# Tuning a nanobody against a CpsD/CapB family tyrosine kinase

Our target is a CpsD/CapB family tyrosine-protein kinase from Derxia, or possibly just one domain of it. Its site brings together helix, strand and loop, and our binder is a 116-residue nanobody.

Here is the target: MSQAVIDLVLRLDALVPATRGRVTEFIAPSGGEGVSTVAWSFAEVAATLYGRRVLVLGITPEVLGDAPSRSRPLFEALRQGTPVDDLVSEVGHNLHAGALVPPGHSRRRTAADLSDPAVWRHMRSRFDEIVLDVPPASRSKLGLVCAPFADAVLVVLEAERTRAPVAEKLVANLRSLRANVVGTVLNRRRFYVPDALYRRL

And here is the starting nanobody: EVKLVESGGGLVQPGGSLRLSCAASGSISSFFIMGWYRQTPGKQRDLVADINEDGRTYYGDSVKGRFTISRDNTKNTVYLQMNSLKPEDTAVYYCYGFKLPPTLYWGQGTQVTVSS

Backbone model:
């Protein structure tokens, strides 16, 4: 299990060199493909085995209820000069969590904030890896909005369940936005074993 | 809803041992990471040790070789075995758990005091 994720990190490093502030997006077409498991496992390996300072950004409806400091709109606060370290939570060694869209915040406002290059430069200066764990394309356009800012986009599919036309449509949509789709991850839901990236679509 | 409850803290002489326990009200197999932070007066919380769902561990430099973290999924408990305790280990120790979707859970803390 961990070896497949280690192989994913190594193969991504070969395709998109691991430089400071590398942004990697994990996206799936439908939901249930195991995107968050793959993204967080990737992040944990990068943090603990490779000693990288990692930030994972995703949709978090609640961060333990009574933690209001972490419910602030991350991109808006960054644009207003709040240091990123005040807006994220350490959840393990070298491993940090932040919210793309905090609870109760407008998705349209978030899209505008995501377009600010200075916010991305700030985050890139503070972390070695930035991992985007976005909602499925079928439920939200947020992943498509984020994809052009990523250095690499990985499409997570469920082996023997995701139909080829569904996967091809997502890749086409991502590429029409000029996102760098570097490959696919085939995940086997019952064993949670991601297959290594193997080819371009 | 999951609650974390620490136990096993107390007063111990230098060189002694303590075993902290963190019992979860639900299954700990659903936690991506569980572990321990400590806070000394006037300082920020320090990550002491953590363990992921696959059993991979991390230890802070000041405790490596003296402390051992483990998990028992059948008892829904995470343990911190603390050997060769030093006065510098005196702190409030907090259990934490991290679940997916991202949610962070904290215990109330247990005092560990190492004093001659």
């Amino acid at each position: 299990m961990s070896q497949a994720v280690i192989d994913l990190v190594l193969r991504l490093d070969a395709l998109v060199p691991a430089t400071r502030g590398r942004v990697t997006e994990f996206i799936a077409p439908s939901g249930g493909e195991g995107v968050s498991t793959v993204a967080w496992s990737f992040a944990e390996v990068a943090a603990t085995l490779y000693g990288r300072r990692v930030l994972v950004l995703g949709i978090t409806p609640e961060v333990l209820g009574d933690a209001p400091s972490r419910s602030r709109p991350l991109f808006e606060a960054l644009r207003q000069g709040t240091p990123v370290d005040d807006l994220v939570s350490e959840v393990g060694h070298n491993l940090h969590a932040g919210a793309l869209v905090p609870p109760g915040h407008s998705r349209r406002r978030t899209a505008a904030d995501l377009s600010d290059p200075a916010v991305w430069r700030h985050m890139r200066s503070r972390f070695d890896e930035i991992v985007l764990d976005v909602p499925p394309a079928s439920r939200s356009k947020l992943g498509l909005v984020c994809a052009p800012f990523a250095d690499a986009v990985l499409v997570v599919l469920e082996a023997e369940r995701t139909r080829a036309p569904v996967a091809e449509k997502l890749v086409a949509n991502l590429r029409s936005l000029r996102a760098n789709v570097v490959g696919t991850v085939l995940n086997r839901r019952r064993f949670y074993v991601p297959d290594a990236l193997y080819r371009r679509l | 809803e999951v609650k974390l409850v620490e136990s096993g803290g107390g007063l111990v002489q230098p060189g002694g041992s303590l075993r902290l326990s963190c019992a979860a009200s639900g299954s700990i197999s659903s936690f991506f990471i569980m572990g321990w932070y400590r806070q000394t007066p006037g300082k920020q919380r320090d990550l002491v040790a953590d363990i992921n769902e696959d059993g991979r561990t991390y230890y802070g430099d000041s405790v490596k070789g003296r402390f051992t973290i483990s998990r028992d999924n059948t008892k829904n408990t995470v343990y911190l075995q603390m050997n060769s305790l030093k006065p510098e280990d005196t702190a409030v120790y907090y259990c934490y758990g991290f679940k997916l979707p991202p949610t962070l859970y904290w215990g109330q803390g247990t005092q560990v005091t190492v004093s001659s």

Numbering runs sequentially along each chain, without an antibody scheme. Every structure and binding effect here is a computed estimate that experiments would have to confirm.

Let's walk across the site. The target's helical part presents W40, E44, T48 and L49, and nearby lies a stretch running from E90 through V91, G92 and H93 to L95. The N-terminus and the loop around T60 complete the surface.

At the start, the nanobody's F32, F98, L100 and P102 gather around W40, while F98 and L104 cover V91. Its N52 and R56 engage E44, its L47, D50 and Y58 meet H93, and its Y37 hydrogen-bonds to E90. We compare each variant with the best design so far, which we call the baseline.

## Variant 1: I33R

We begin with I33R in CDR1, and it is predicted to be deleterious. The isoleucine only grazes the target's V91, G92 and L95, whereas arginine forms a salt bridge with E44. But the nanobody loses its Y37 hydrogen bond to E90 and its R56 packing on L49. Those losses may outweigh the new charge pair, and we keep the starting design.

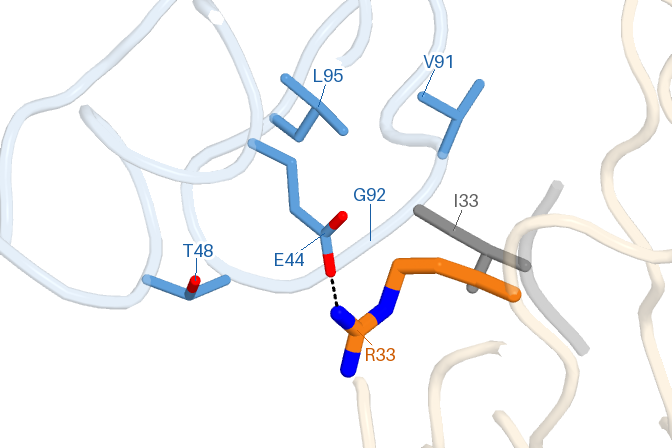
I33R near E44, T48, V91, G92 and L95, with the old side chain in gray, the new one in orange and target residues in blue. In every panel, a dashed line is a polar contact in that particular model; the text goes by what most predictions agree on, which may be fewer bonds.

## Variant 2: R56I

R56I, in CDR2, is expected to reduce affinity. This arginine forms a salt bridge with the target's E44, hydrogen-bonds to S2 and lies against L49. Isoleucine offers only packing on T48, which probably cannot make up for leaving E44 without a positive partner. The baseline stands.

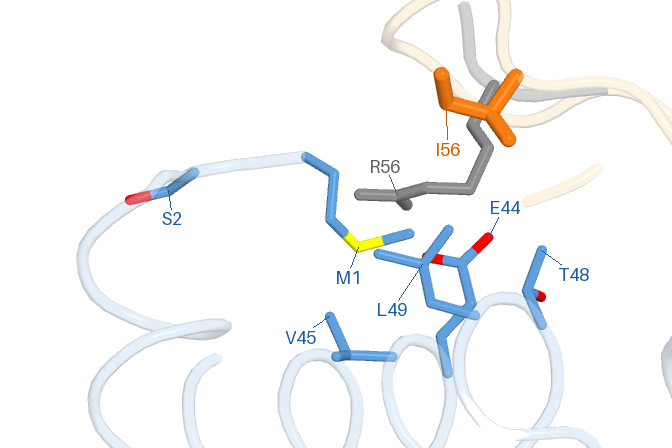
R56I with the target's M1, S2, E44, T48 and L49.

## Variant 3: I33R and D54H

Now we pair I33R with D54H in CDR2, and the calculation favors the combination. Where isoleucine made glancing contact, R33 forms a salt bridge with the target's E44, packs against G92 and L95, and hydrogen-bonds to the H93 backbone. The nanobody's R56 gives up its own salt bridge and rests on T48.

Position 54 merely brushes the target's N-terminus before and after, so its contacts do not explain why the pair fares better than I33R alone. We carry both changes forward.

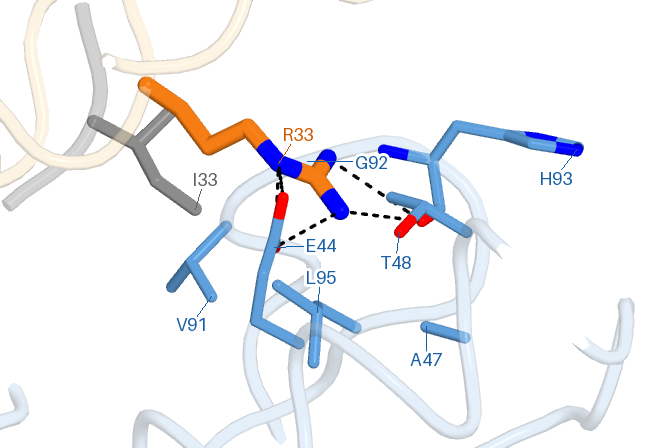
I33R among the target's E44, T48, G92, H93 and L95.

## Variant 4: H54E

H54E is predicted to destabilize the complex. Glutamate turns a faint contact with the target's S2 into a hydrogen bond, and the nanobody's F32 picks up S41. However, R33 loses its hold on the H93 backbone and L95, and Y37 lets go of E90. A gain at the edge seems to cost more in the middle, so we keep H54.

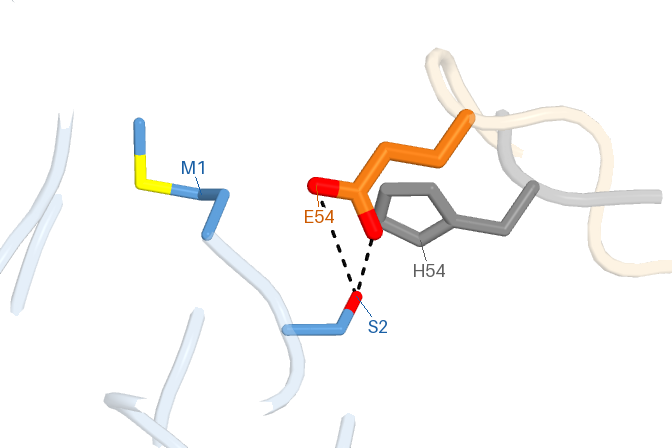
H54E beside the target's M1 and S2.

## Variant 5: R56I

We return to R56I on the current baseline, and it is predicted to be strongly beneficial. Here the outgoing arginine only leans on the target's T48. Isoleucine keeps that contact and adds M1, while the nanobody's Y96 gains a hydrogen bond to the V91 backbone.

Why the reversal? Plausibly, with R33 now pairing with E44, position 56 no longer needs a charge, and a compact hydrophobic group better suits its neighbors. This becomes the baseline.

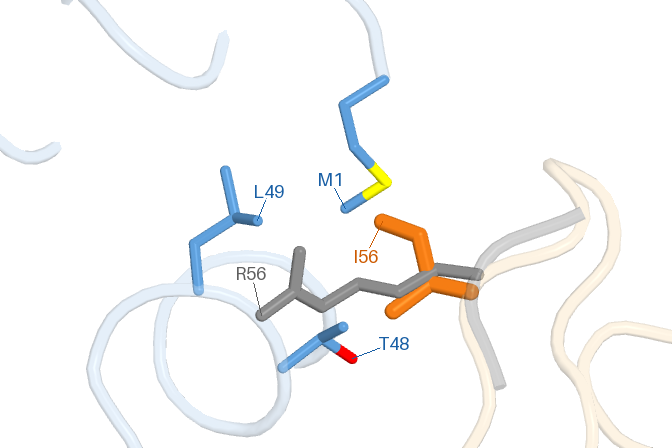
R56I next to the target's M1, T48 and L49.

## Variant 6: T103P

In CDR3, T103P is strongly disfavored by the calculation. The threonine has no consistent target contact, yet with proline the nanobody can no longer be placed reliably. Proline restricts the backbone, and a third one in a row may distort the loop, though contacts cannot tell us. T103 stays.

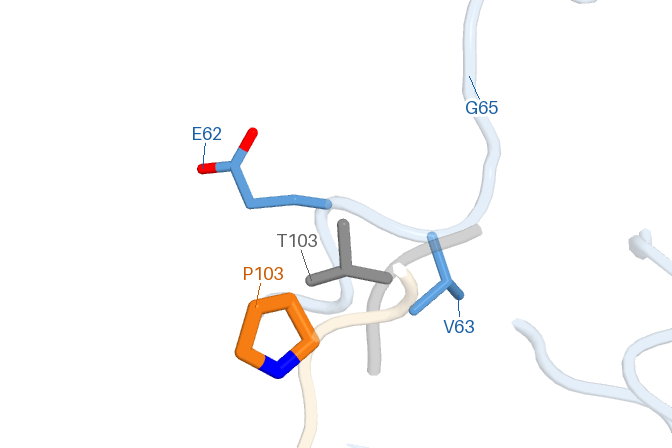
T103P near the target's E62, V63 and G65.

## Variant 7: L104F

L104F, also in CDR3, is expected to reduce affinity sharply. Leucine nestles against the target's L64 and V91, while the phenylalanine variant yields no trustworthy complex. Both residues are hydrophobic, so the larger, rigid ring may simply fit poorly. We retain leucine.

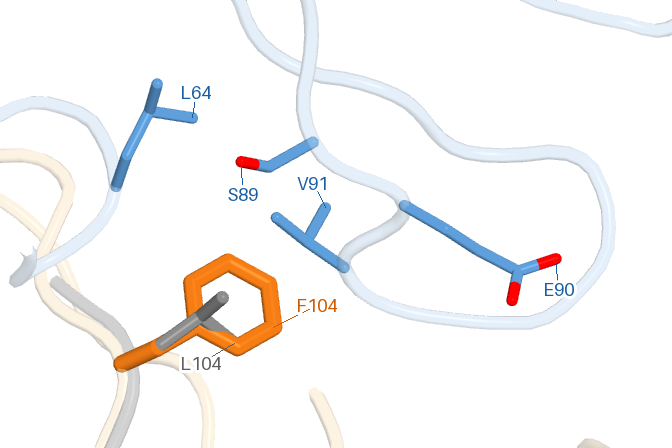
L104F overlaid on the baseline pose, with the target's L64, S89, E90 and V91.

## Variant 8: Y58N and P102G

Together, Y58N in CDR2 and P102G in CDR3 are predicted to be highly deleterious. In the baseline, Y58 lies against the target's H93 and P102 against W40, but the variant's pose is uncertain. Both changes remove a ring, and glycine may also loosen the loop. We cannot divide the blame, and we keep neither.

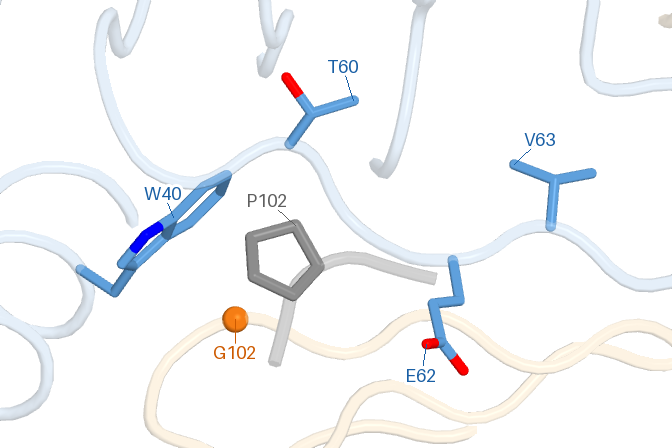
P102G with the target's W40, T60, E62 and V63.

## Variant 9: F32M

Back in CDR1, F32M is predicted to stabilize the complex. Phenylalanine touches the target's W40 and E44, whereas methionine keeps only W40. The nanobody's R33 also drops a hydrogen bond to T48, so the contacts alone do not explain the gain. Perhaps a flexible side chain fits more comfortably against the tryptophan. M32 joins the baseline.

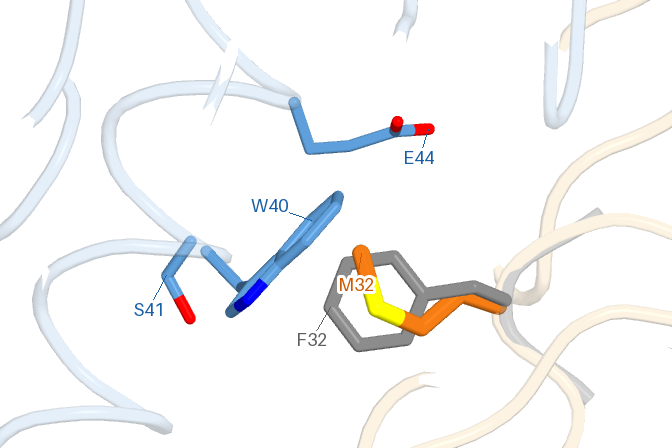
F32M beside the target's W40, S41 and E44.

## Variant 10: Y58H

Y58H is predicted to be neutral. Histidine packs against the target's H93, as tyrosine does, and adds a hydrogen bond to it. That bond may do little more than replace one to water. We stay with tyrosine.

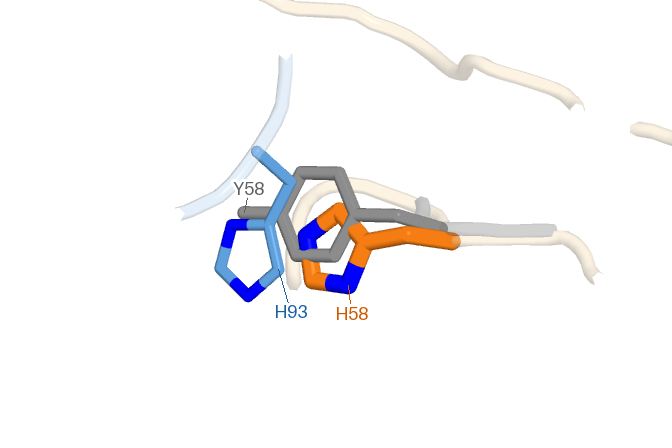
Y58H alongside the target's H93.

## Variant 11: F98K

The calculation strongly disfavors F98K in CDR3. Phenylalanine spans the target's W40 and V91, and with lysine no dependable binding pose emerges. We can infer that a charged side chain is a poor substitute for a ring between these nonpolar surfaces. F98 remains.

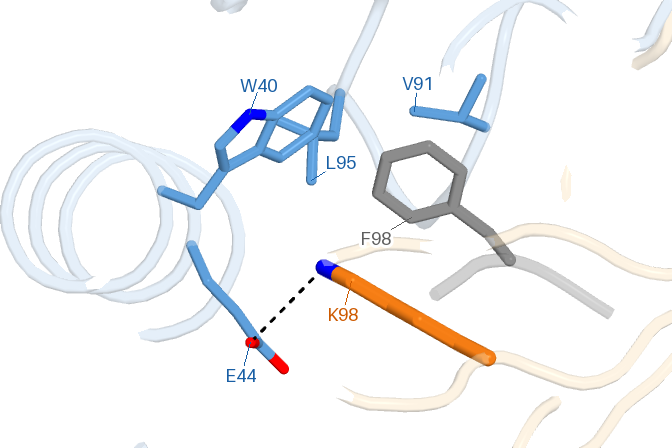
F98K among the target's W40, E44, V91 and L95.

## Variant 12: Y58R and F98L

Combining Y58R with F98L is predicted to destabilize the complex severely. We remove the ring that meets the target's H93 and the one linking W40 to V91, and the resulting placement is unreliable. Leucine might be too small at 98, but arginine at 58 could equally be responsible. Neither change is adopted.

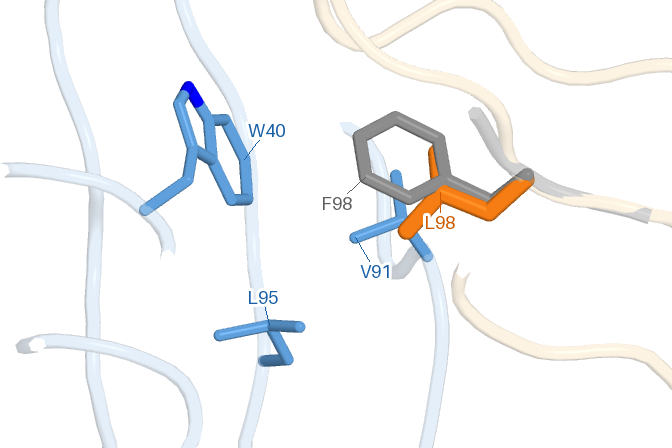
F98L superimposed on the baseline pose, near the target's W40, V91 and L95.

## Variant 13: H54D

Reverting with H54D is expected to leave affinity about the same. In this baseline, histidine packs on the target's M1 and hydrogen-bonds to its backbone, and aspartate does likewise. So although D54H arrived in a favored pair, histidine does not appear essential now. The baseline keeps H54.

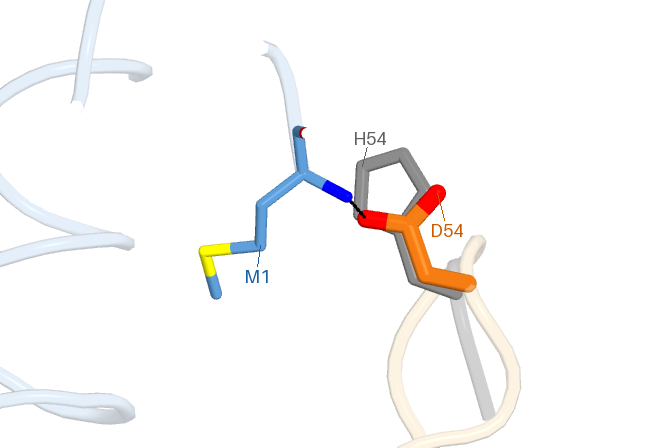
H54D next to the target's M1.

## Variant 14: R33N and L100T

R33N with L100T, in CDR1 and CDR3, is expected to reduce affinity greatly. R33 ties the target's E44 to the region around H93, and L100 covers W40. With shorter, uncharged polar replacements, the modelled pose becomes doubtful. Either loss could matter, and we discard both changes.

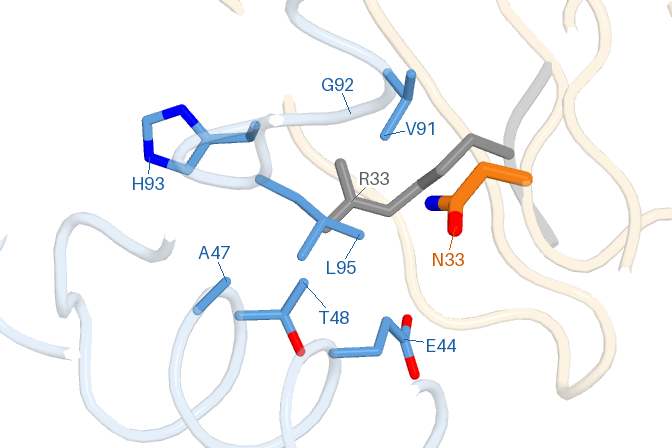
R33N with the target's E44, T48, G92, H93 and L95.

## Variant 15: R33I

The reversion R33I, on its own, is predicted to be deleterious. Isoleucine touches the target's G92 but gives up the E44 salt bridge, the H93 backbone bond and the L95 packing. The nanobody's Y96 also loses V91, although M32 gains contact with E44. This isolates arginine's value in the present background, where I56 cannot supply a charge. R33 stays.

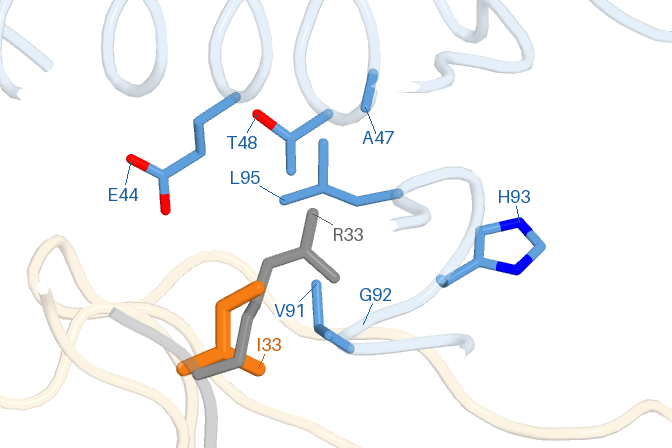
R33I near the target's E44, T48, G92, H93 and L95.

## Variant 16: Y58F

Y58F is neither favored nor disfavored by the calculation. Phenylalanine rests on the target's H93 just as tyrosine does, and the nanobody's R33 adds some packing against E44. The hydroxyl therefore looks dispensable, and the baseline is unchanged.

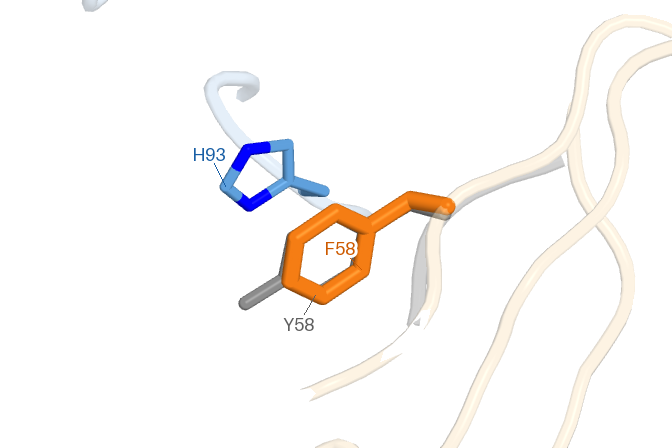
Y58F beside the target's H93.

## The resulting design

Our best design is variant 9, carrying F32M, I33R, D54H and R56I. It is predicted to bind far better than the starting nanobody, with a confidently modelled interface.

Here is its sequence: EVKLVESGGGLVQPGGSLRLSCAASGSISSFMRMGWYRQTPGKQRDLVADINEHGITYYGDSVKGRFTISRDNTKNTVYLQMNSLKPEDTAVYYCYGFKLPPTLYWGQGTQVTVSS

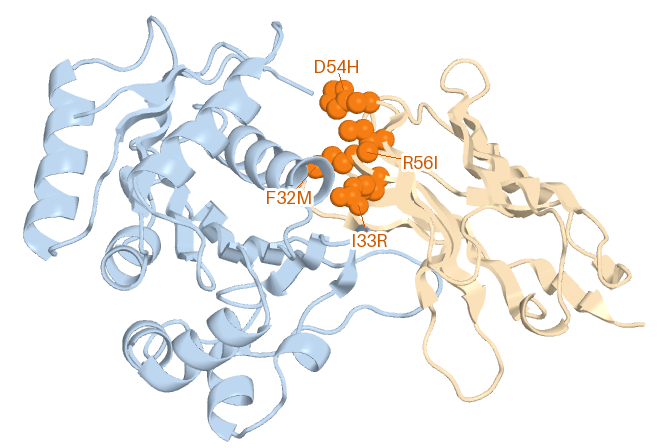
The whole final complex, with the target in pale blue, the nanobody in pale orange and side chains that differ from the start as orange spheres.

## What this target wants

The predictions favor hydrophobic cover for the target's W40 and V91, supplied by the nanobody's M32, F98, L100, P102 and L104. They also favor a positive partner for E44. The best arrangement we see puts arginine at 33, where it also reaches the H93 backbone, and isoleucine at 56, against M1. These choices appear linked, since each is disfavored alone in the starting design.

Against the target's H93, an aromatic ring at 58 seems sufficient, whether tyrosine, phenylalanine or histidine. Position 54 tolerates histidine or aspartate. The favored design also holds hydrogen bonds from Y37 to E90, N52 to E44, and D50 and Y96 to the target backbone, though we never change those residues.

Finally, the predictions argue against lysine at 98, phenylalanine at 104, proline at 103 and, in the background tried, glutamate at 54. They favor preserving CDR3 and judging each new polar contact by what it costs elsewhere in the interface.